# Tuning a minibinder against an ECF sigma factor

The target is an RNA polymerase sigma-24 subunit of the ECF subfamily from Cyclobacteriaceae, or possibly one domain of it. The site is mostly helical, with hydrophobic side chains bordered by charged ones. The binder is a 69-residue, three-helix protein that meets it chiefly through its first two helices.

Target sequence: MKDSDVLLLKAMAMDNVKAFEAIYNKYWELLVRQAYAKLGDSSEAEDLVQDIFLTLWNNRKSLSIQKDLKVYLLTAVKYKVYRVIYKRKVLCDIAGIDEVQIKSEAPSILEFEELYEKIEVAINKLPKGQRETFKLSRINQLSTKEIASKLQIAPQTVHNKIHMSLLFIRAEIKNYLFG

Starting binder: QGRLLVLLSYIMLMFARDSDEFASHAEDLERDIEAAEDPAVRRGLERVYREVRESLREARRREAEEAGQ

The predicted pose of the binder on its target:
């Protein structure tokens, strides 16, 4: 069987909207099912998958024609589902830690979203190599060994880049909070 | 601001994947807990710290099993 995804990605990178529509139609149901399995809400699952396809379109020219599109999309679902679940968990835990002192205002969902957007900005400020390594680890969920093999660098270099990325992100956000 | 520091510490827990990352986050939390003046903030950071330490133990167990193959 020919890898029709490679042809569709190539056409989409040339601004072919019909190729984008074909990819959307091919993967929509699979991605929504995966998101729904974790979220339990079809509106949230559909919104999440829509965002994934908008990101795919916006990044269409930077994607490699050798990437496995299905793996990319499933990894994107996993990352975004984790964001939604951890956002909910964090907001619930903050409310719980204030149970004895009920007068305190819990962080709003808007404060959480603003902080998370600052984290995304900090990720995008990372030097190209650190940013690539961090995204492979967190979006594509590759292990240190897998990233080292893919990028043909030592595993210790991957570890150092991820460590430096985490330090940079923390510093950027703390500066935002206290600066 | 202290509430947002607790929120950041939870988000950084979400980012951690292996024992070295959990250990690094635990060290950062230890410093933040020592510096916290607000008891509610300190309690929140301590709760996150407990979760980080649990995750660290599980990561070390998992990694030891993989090395023993």
């Amino acid at each position: 069987m020919k890898d029709s995804d490679v042809l569709l990605l190539k056409a989409m990178a040339m601004d072919n909207v019909k190729a984008f529509e074909a990819i959307y139609n091919k993967y929509w149901e699979l991605l929504v099912r995966q998101a729904y399995a974790k979220l339990g809400d079809s509106s949230e699952a559909e919104d999440l998958v829509q965002d994934i396809f908008l990101t795919l379109w916006n990044n269409r020219k930077s994607l490699s024609i050798q990437k496995d599109l299905k793996v990319y999309l499933l990894t994107a679902v996993k990352y975004k589902v984790y964001r939604v679940i951890y956002k909910r968990k964090v907001l619930c835990d903050i409310a719980g830690i204030d149970e004895v002192q009920i007068k305190s205002e819990a962080p709003s969902i808007l404060e959480f979203e603003e902080l998370y957007e600052k984290i995304e900005v900090a990720i995008n400020k990372l030097p190209k190599g650190q940013r690539e390594t961090f995204k492979l680890s967190r979006i594509n969920q590759l292990s240190t060994k897998e990233i080292a093999s893919k990028l043909q660098i030592a595993p210790q270099t991957v570890h150092n880049k991820i460590h430096m990325s985490l330090l940079f992100i923390r510093a950027e956000i703390k500066n935002y909070l206290f600066g | 601001q202290g509430r947002l520091l607790v929120l950041l510490s939870y988000i950084m827990l979400m980012f951690a994947r292996d024992s070295d990352e959990f250990a690094s986050h635990a060290e950062d939390l230890e410093r933040d807990i020592e510096a916290a003046e607000d008891p509610a903030v300190r309690r929140g950071l301590e709760r996150v710290y407990r979760e980080v330490r649990e995750s660290l133990r599980e990561a070390r167990r998992r990694e030891a099993e993989e090395a023993g193959q």

All structures and binding effects described here are computed, not measured. Each step mutates the reference, meaning the best binder so far, and is compared with it.

## Step 1: L4F, R17H and D28W

In the binder, Leu4 rests on target Leu177, loop residue Arg17 lies against the like-charged target Arg138, and Asp28 forms a salt bridge with target Arg170. Together the mutations are predicted to be very harmful, and the reference stands. No reliable pose emerges. Added bulk and the removal of an acid are plausible causes, but cannot be separated.

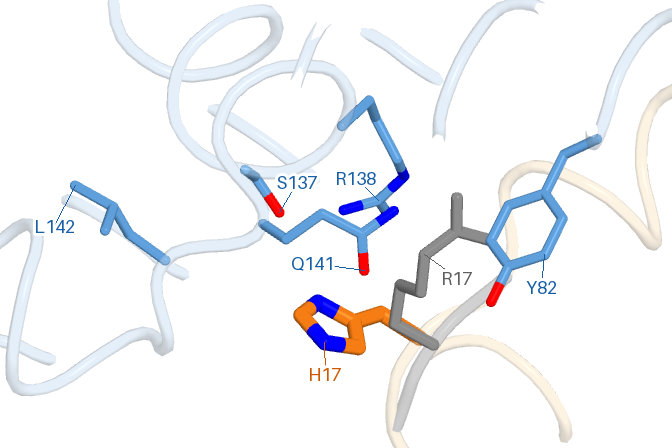
R17H laid onto the earlier pose near target Ser137, Arg138 and Gln141, with the old side chain gray, the new one orange and target residues blue. In every panel, a dashed line is a polar contact in that particular model; some don't hold up in repeat predictions, and the text doesn't count them.

## Step 2: Y10L and L13R

Binder Tyr10 contacts target Val90 and Asp93, hydrogen-bonding to the latter, while Leu13 has no steady partner. The variant is a better predicted binder and becomes the reference. Leu10 gives up the hydrogen bond but keeps both neighbors and adds target Ile94. Arg13 sits near target Lys89, a like charge. Leucine may suit this aliphatic patch better, though neither mutation is tested alone.

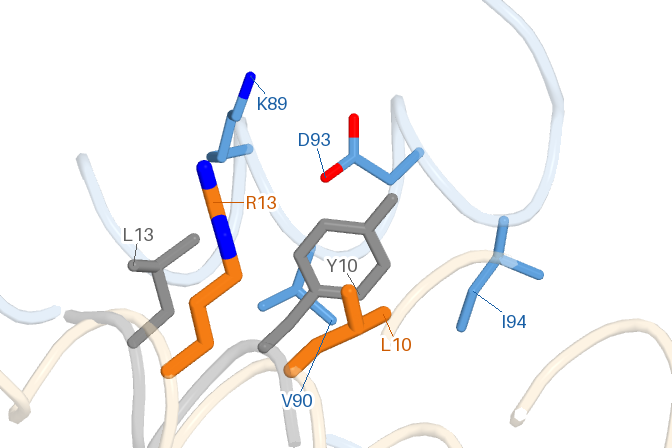
Y10L and L13R with target Lys89, Val90, Asp93 and Ile94.

## Step 3: R17E

Besides lying against target Arg138, binder Arg17 hydrogen-bonds to target Gln141 and the Ser137 backbone. Reversing its charge is predicted to be harmless but no improvement, so it is not kept. Glu17 forms a salt bridge with Arg138 and loses the hydrogen bonds, changes that may roughly cancel.

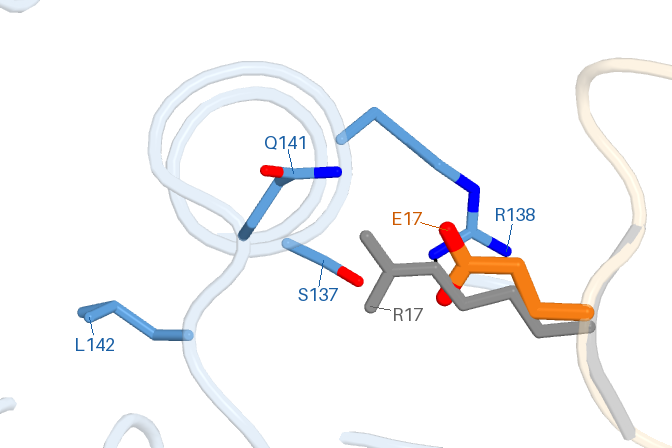
R17E with target Ser137, Arg138 and Gln141.

## Step 4: R3Q, L8V and R47I

Binder Arg3 hydrogen-bonds to target Ser108 and pairs with Glu111. Leu8 leans on target Ile173, and Arg47 only grazes target Asp93. This variant is predicted to bind far worse and is discarded. Its placement is too uncertain to read contacts from, but glutamine cannot make a salt bridge, and the shorter valine might leave a gap.

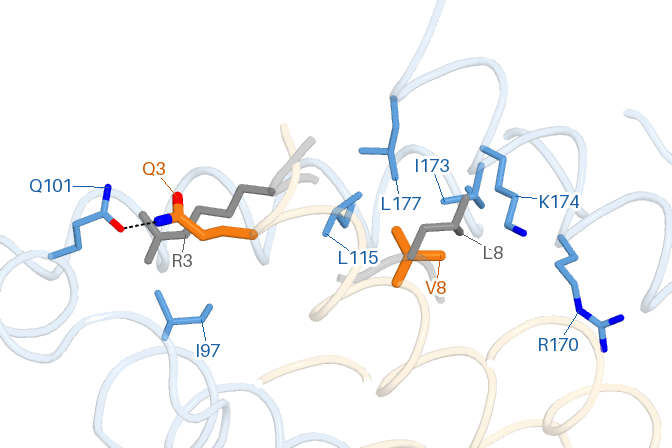
L8V and R3Q with target residues including Leu115, Ile173 and Leu177.

## Step 5: R17E and H25F

The charge reversal at binder Arg17, beside target Arg138, now comes with a mutation of His25, which just brushes target Arg170. Predicted binding is about unchanged, and the reference stays. Glu17 again pairs with Arg138, and Phe25 settles against Arg170. Since R17E alone is also neutral, the phenylalanine appears to add little in this setting.

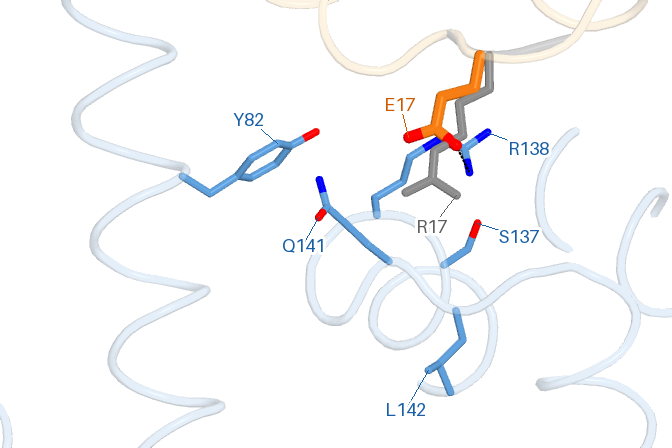
R17E with target Tyr82, Ser137, Arg138 and Gln141.

## Step 6: L8Y, H25F and R47K

Binder Leu8 touches target Ile173, while His25 and Arg47 make only glancing contact with target Arg170 and Asp93, respectively. The combination is predicted to be helpful, and all three mutations carry forward.

Tyr8 spreads across target Arg170, Ile173, Lys174 and Leu177. Phe25 lies on Arg170, and Lys47 meets target Ile97 and hydrogen-bonds to the Gly96 backbone. Binder Ser24 also gains a hydrogen bond to Arg170. An aromatic ring can cover both hydrophobic residues and the aliphatic stems of basic ones, which makes Tyr8 an attractive explanation, but the gain belongs to the set.

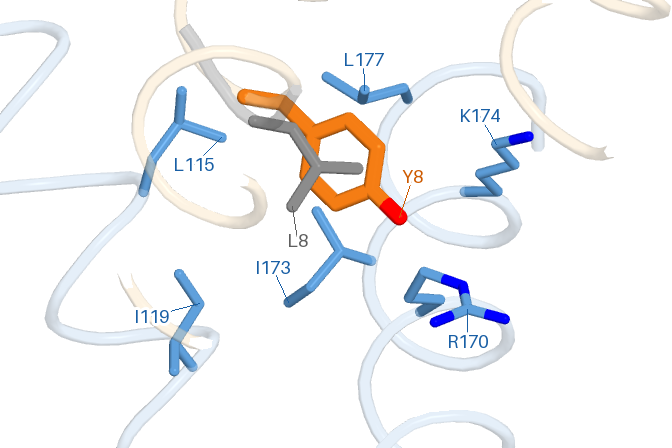
L8Y with target Arg170, Ile173, Lys174 and Leu177.

## Step 7: R17K

Here binder Arg17 hydrogen-bonds to the backbones of target Ser137 and Leu142, alongside Arg138. The lysine version is a poorer predicted binder and is dropped. Lys17 keeps the Ser137 bond but loses the one to Leu142. It may retain the repulsion from Arg138 with less hydrogen bonding to compensate.

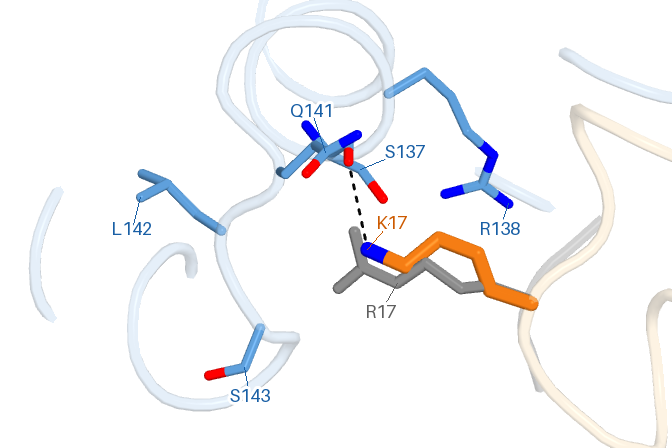
R17K with target Ser137, Arg138 and Leu142.

## Step 8: F15Y and V41Y

Binder Phe15 nestles among target Tyr86, Tyr116 and Ile119, and its backbone hydrogen-bonds to Arg138. Val41, in the third helix, has no consistent target contact. The pair is predicted to be very harmful and is set aside. The complex has no dependable pose. A hydroxyl may fit poorly in the hydrophobic surroundings of position 15, or Tyr41 may disturb the binder's own fold.

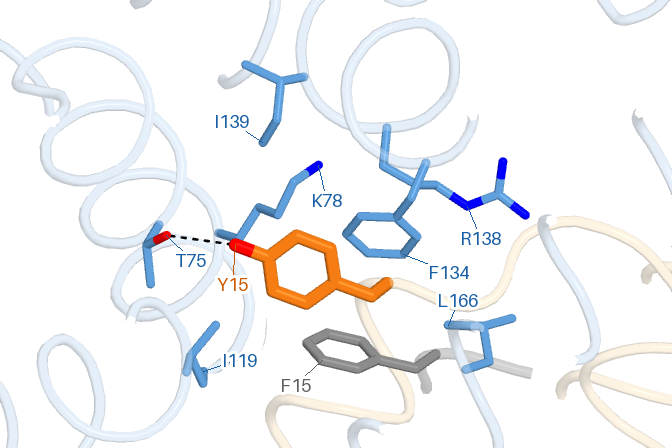
F15Y with target residues including Ile119, Phe134 and Arg138.

## Step 9: M14L

Binder Met14 lies against target Tyr86 and Lys89, with a backbone hydrogen bond to Tyr86. With leucine, the design is predicted to bind better, and it becomes the reference. Leu14 keeps the same partners, while binder Met12 gains contact with target Ile119. The gain is this mutation's alone, though the contacts say little about why. Perhaps the less flexible leucine seats the helix more snugly.

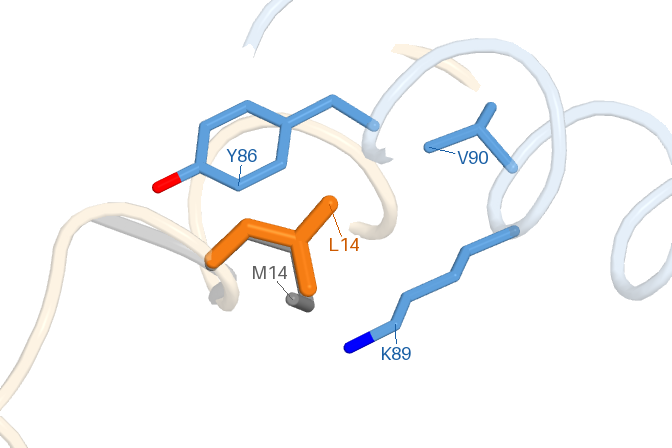
M14L with target Tyr86, Lys89 and Val90.

## Step 10: R17I

Binder Arg17, hydrogen-bonded to target Ser137 and Gln141 next to Arg138, is exchanged for a branched hydrophobe. The change is predicted to be harmless, with no gain, so arginine stays. Ile17 touches only Arg138. Relief from charge repulsion may offset the lost hydrogen bonds.

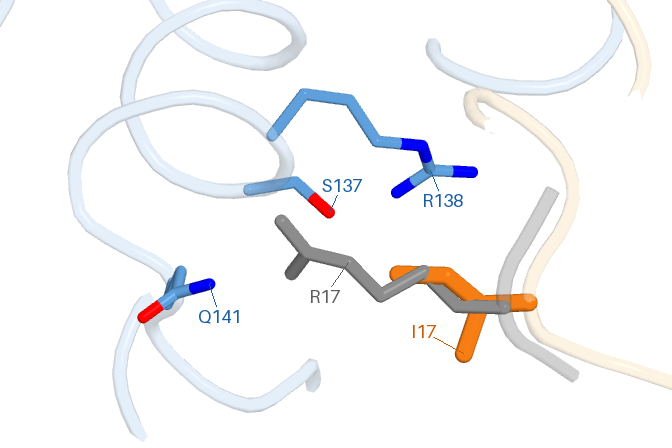
R17I with target Ser137, Arg138 and Gln141.

## Step 11: L4F, Y8W and E51A

Binder Leu4 contacts target Glu111 and Leu177, Tyr8 covers target Arg170, Ile173, Lys174 and Leu177, and Glu51 sits near the like-charged target Asp93. The result is a far poorer predicted binder and is not retained.

Phe4 adds target Leu115, Trp8 loses Lys174, and Ala51 has no stable contact. Elsewhere, binder Arg3, Leu7 and Met12 lose target Ser108, Val90 and Ile119, respectively. The larger rings may push the first helix out of position, though no single mutation can be blamed.

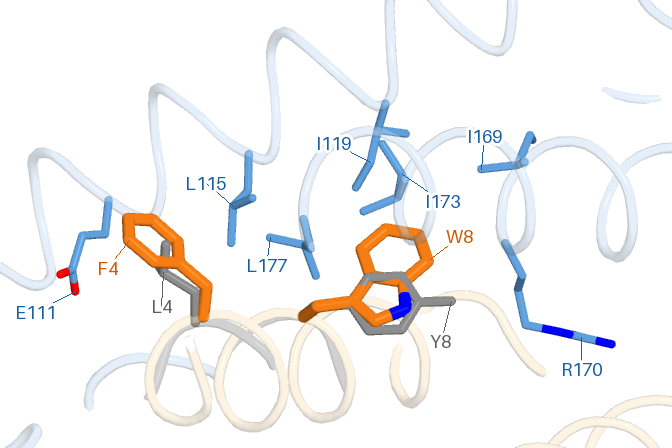
Y8W and L4F with target Glu111, Leu115, Arg170, Ile173 and Leu177.

## Step 12: R3Q and L7F

Binder Arg3 touches target Ile94 and bonds to Ser108 and Glu111. Leu7 fits among target Val90, Ile94, Glu111 and Leu115. Mutating both is predicted to make the design bind far worse, so the reference holds. No trustworthy pose is found. The loss of arginine's charge, crowding by phenylalanine, or both could be responsible.

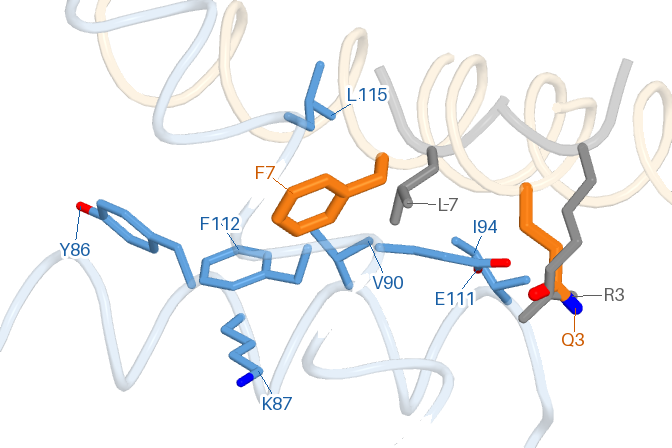
L7F and R3Q with target Val90, Ile94, Glu111 and Leu115.

## Step 13: E21G, D28Y and A40V

Binder Glu21 pairs with target Arg138 and touches Leu166, Asp28 pairs with target Arg170, and Ala40 makes no lasting contact. These mutations are predicted to be very harmful, and none is kept. The binder cannot be placed with confidence. Stripping acids from a helix facing a basic surface is a likely cause, and glycine may also loosen that helix.

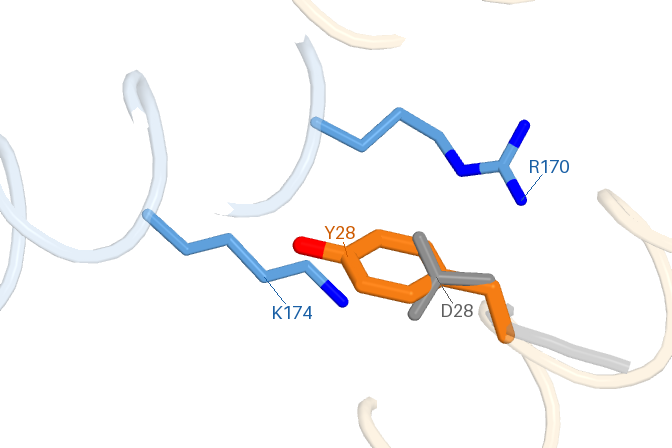
D28Y laid onto the earlier pose beside target Arg170 and Lys174.

## Step 14: R17M

Methionine replaces binder Arg17, which bonds to target Ser137 and Gln141 and leans on Arg138. This variant is a far poorer predicted binder and is dropped. Met17 retains only the Arg138 contact. Binder Leu7 and Leu10 lose target Val90, and Phe15 loses target Tyr116, suggesting a shifted first helix. Isoleucine gives up the same hydrogen bonds with no predicted penalty, so the local contacts do not explain the difference.

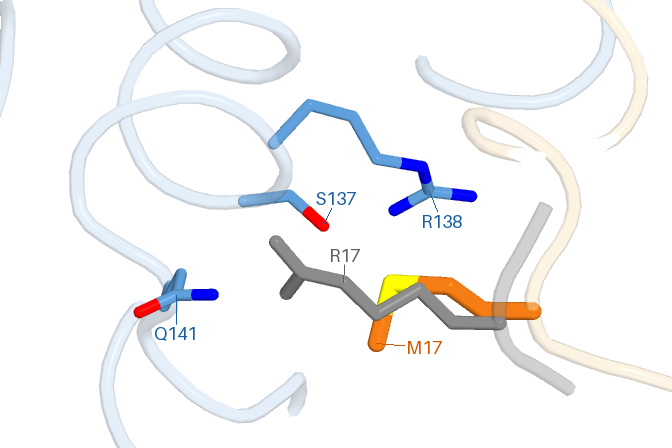
R17M with target Ser137, Arg138 and Gln141.

## Step 15: R3L

Binder Arg3, with its contacts to target Ile94, Ser108 and Glu111, is now mutated by itself. Leucine is predicted to be harmful, and the reference is unchanged. Leu3 touches target Val100 instead, while binder Leu7 loses target Val90 and Met12 loses target Ile119. Arginine's polar bonds probably help anchor this end of the helix, a reading consistent with both R3Q variants.

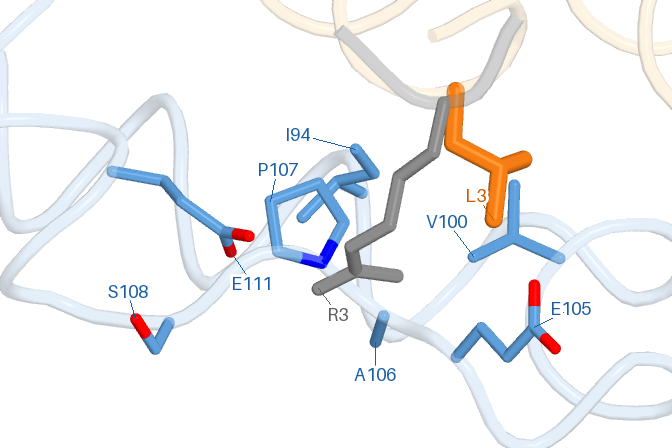
R3L with target Ile94, Val100, Ser108 and Glu111.

## The resulting design

The best design is that of step 9, carrying L8Y, Y10L, L13R, M14L, H25F and R47K. It is predicted to bind far better than the start, with a confidently modelled interface in which binder Arg13 forms a salt bridge with target Asp93.

Final binder: QGRLLVLYSLIMRLFARDSDEFASFAEDLERDIEAAEDPAVRRGLEKVYREVRESLREARRREAEEAGQ

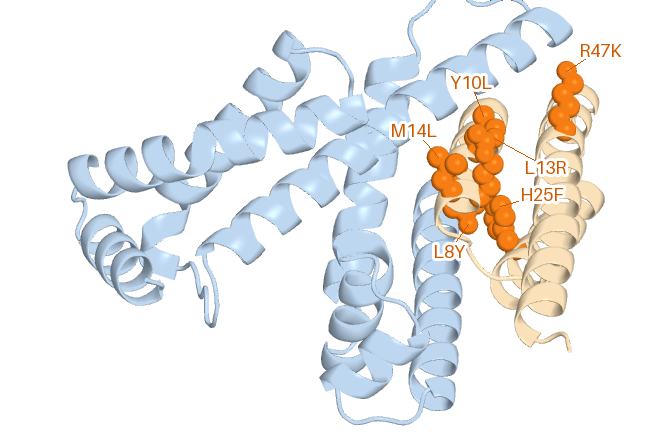
The final complex, with the target pale blue, the binder pale orange and side chains that differ from the start as orange spheres.

## What this target wants

The predictions favor a first helix with a closely fitted hydrophobic face. Binder Leu4, Leu7, Leu10 and Ile11 cover target Val90, Ile94, Phe112, Leu115 and Leu177, while Met12 and Phe15 reach target Ile119, Phe134 and Ile169. Leucine is preferred to methionine at binder position 14, against target Tyr86 and Lys89. Tyrosine at position 8, part of a favorable combination, spans the target surface from Arg170 to Leu177.

Around this core, the models favor complementary charges. Binder Arg3 pairs with target Glu111, and the second helix presents Glu21, Asp28 and Asp32 to target Arg138, Arg170 and Lys174. Binder position 17 follows no simple rule: glutamate and isoleucine roughly match arginine in predicted binding, lysine is worse, and methionine is far worse.

The predictions argue against replacing binder Arg3. They also suggest caution about removing the acids at 21 and 28 or further enlarging positions 4, 7, 8 and 15, although that evidence comes only from combined mutations.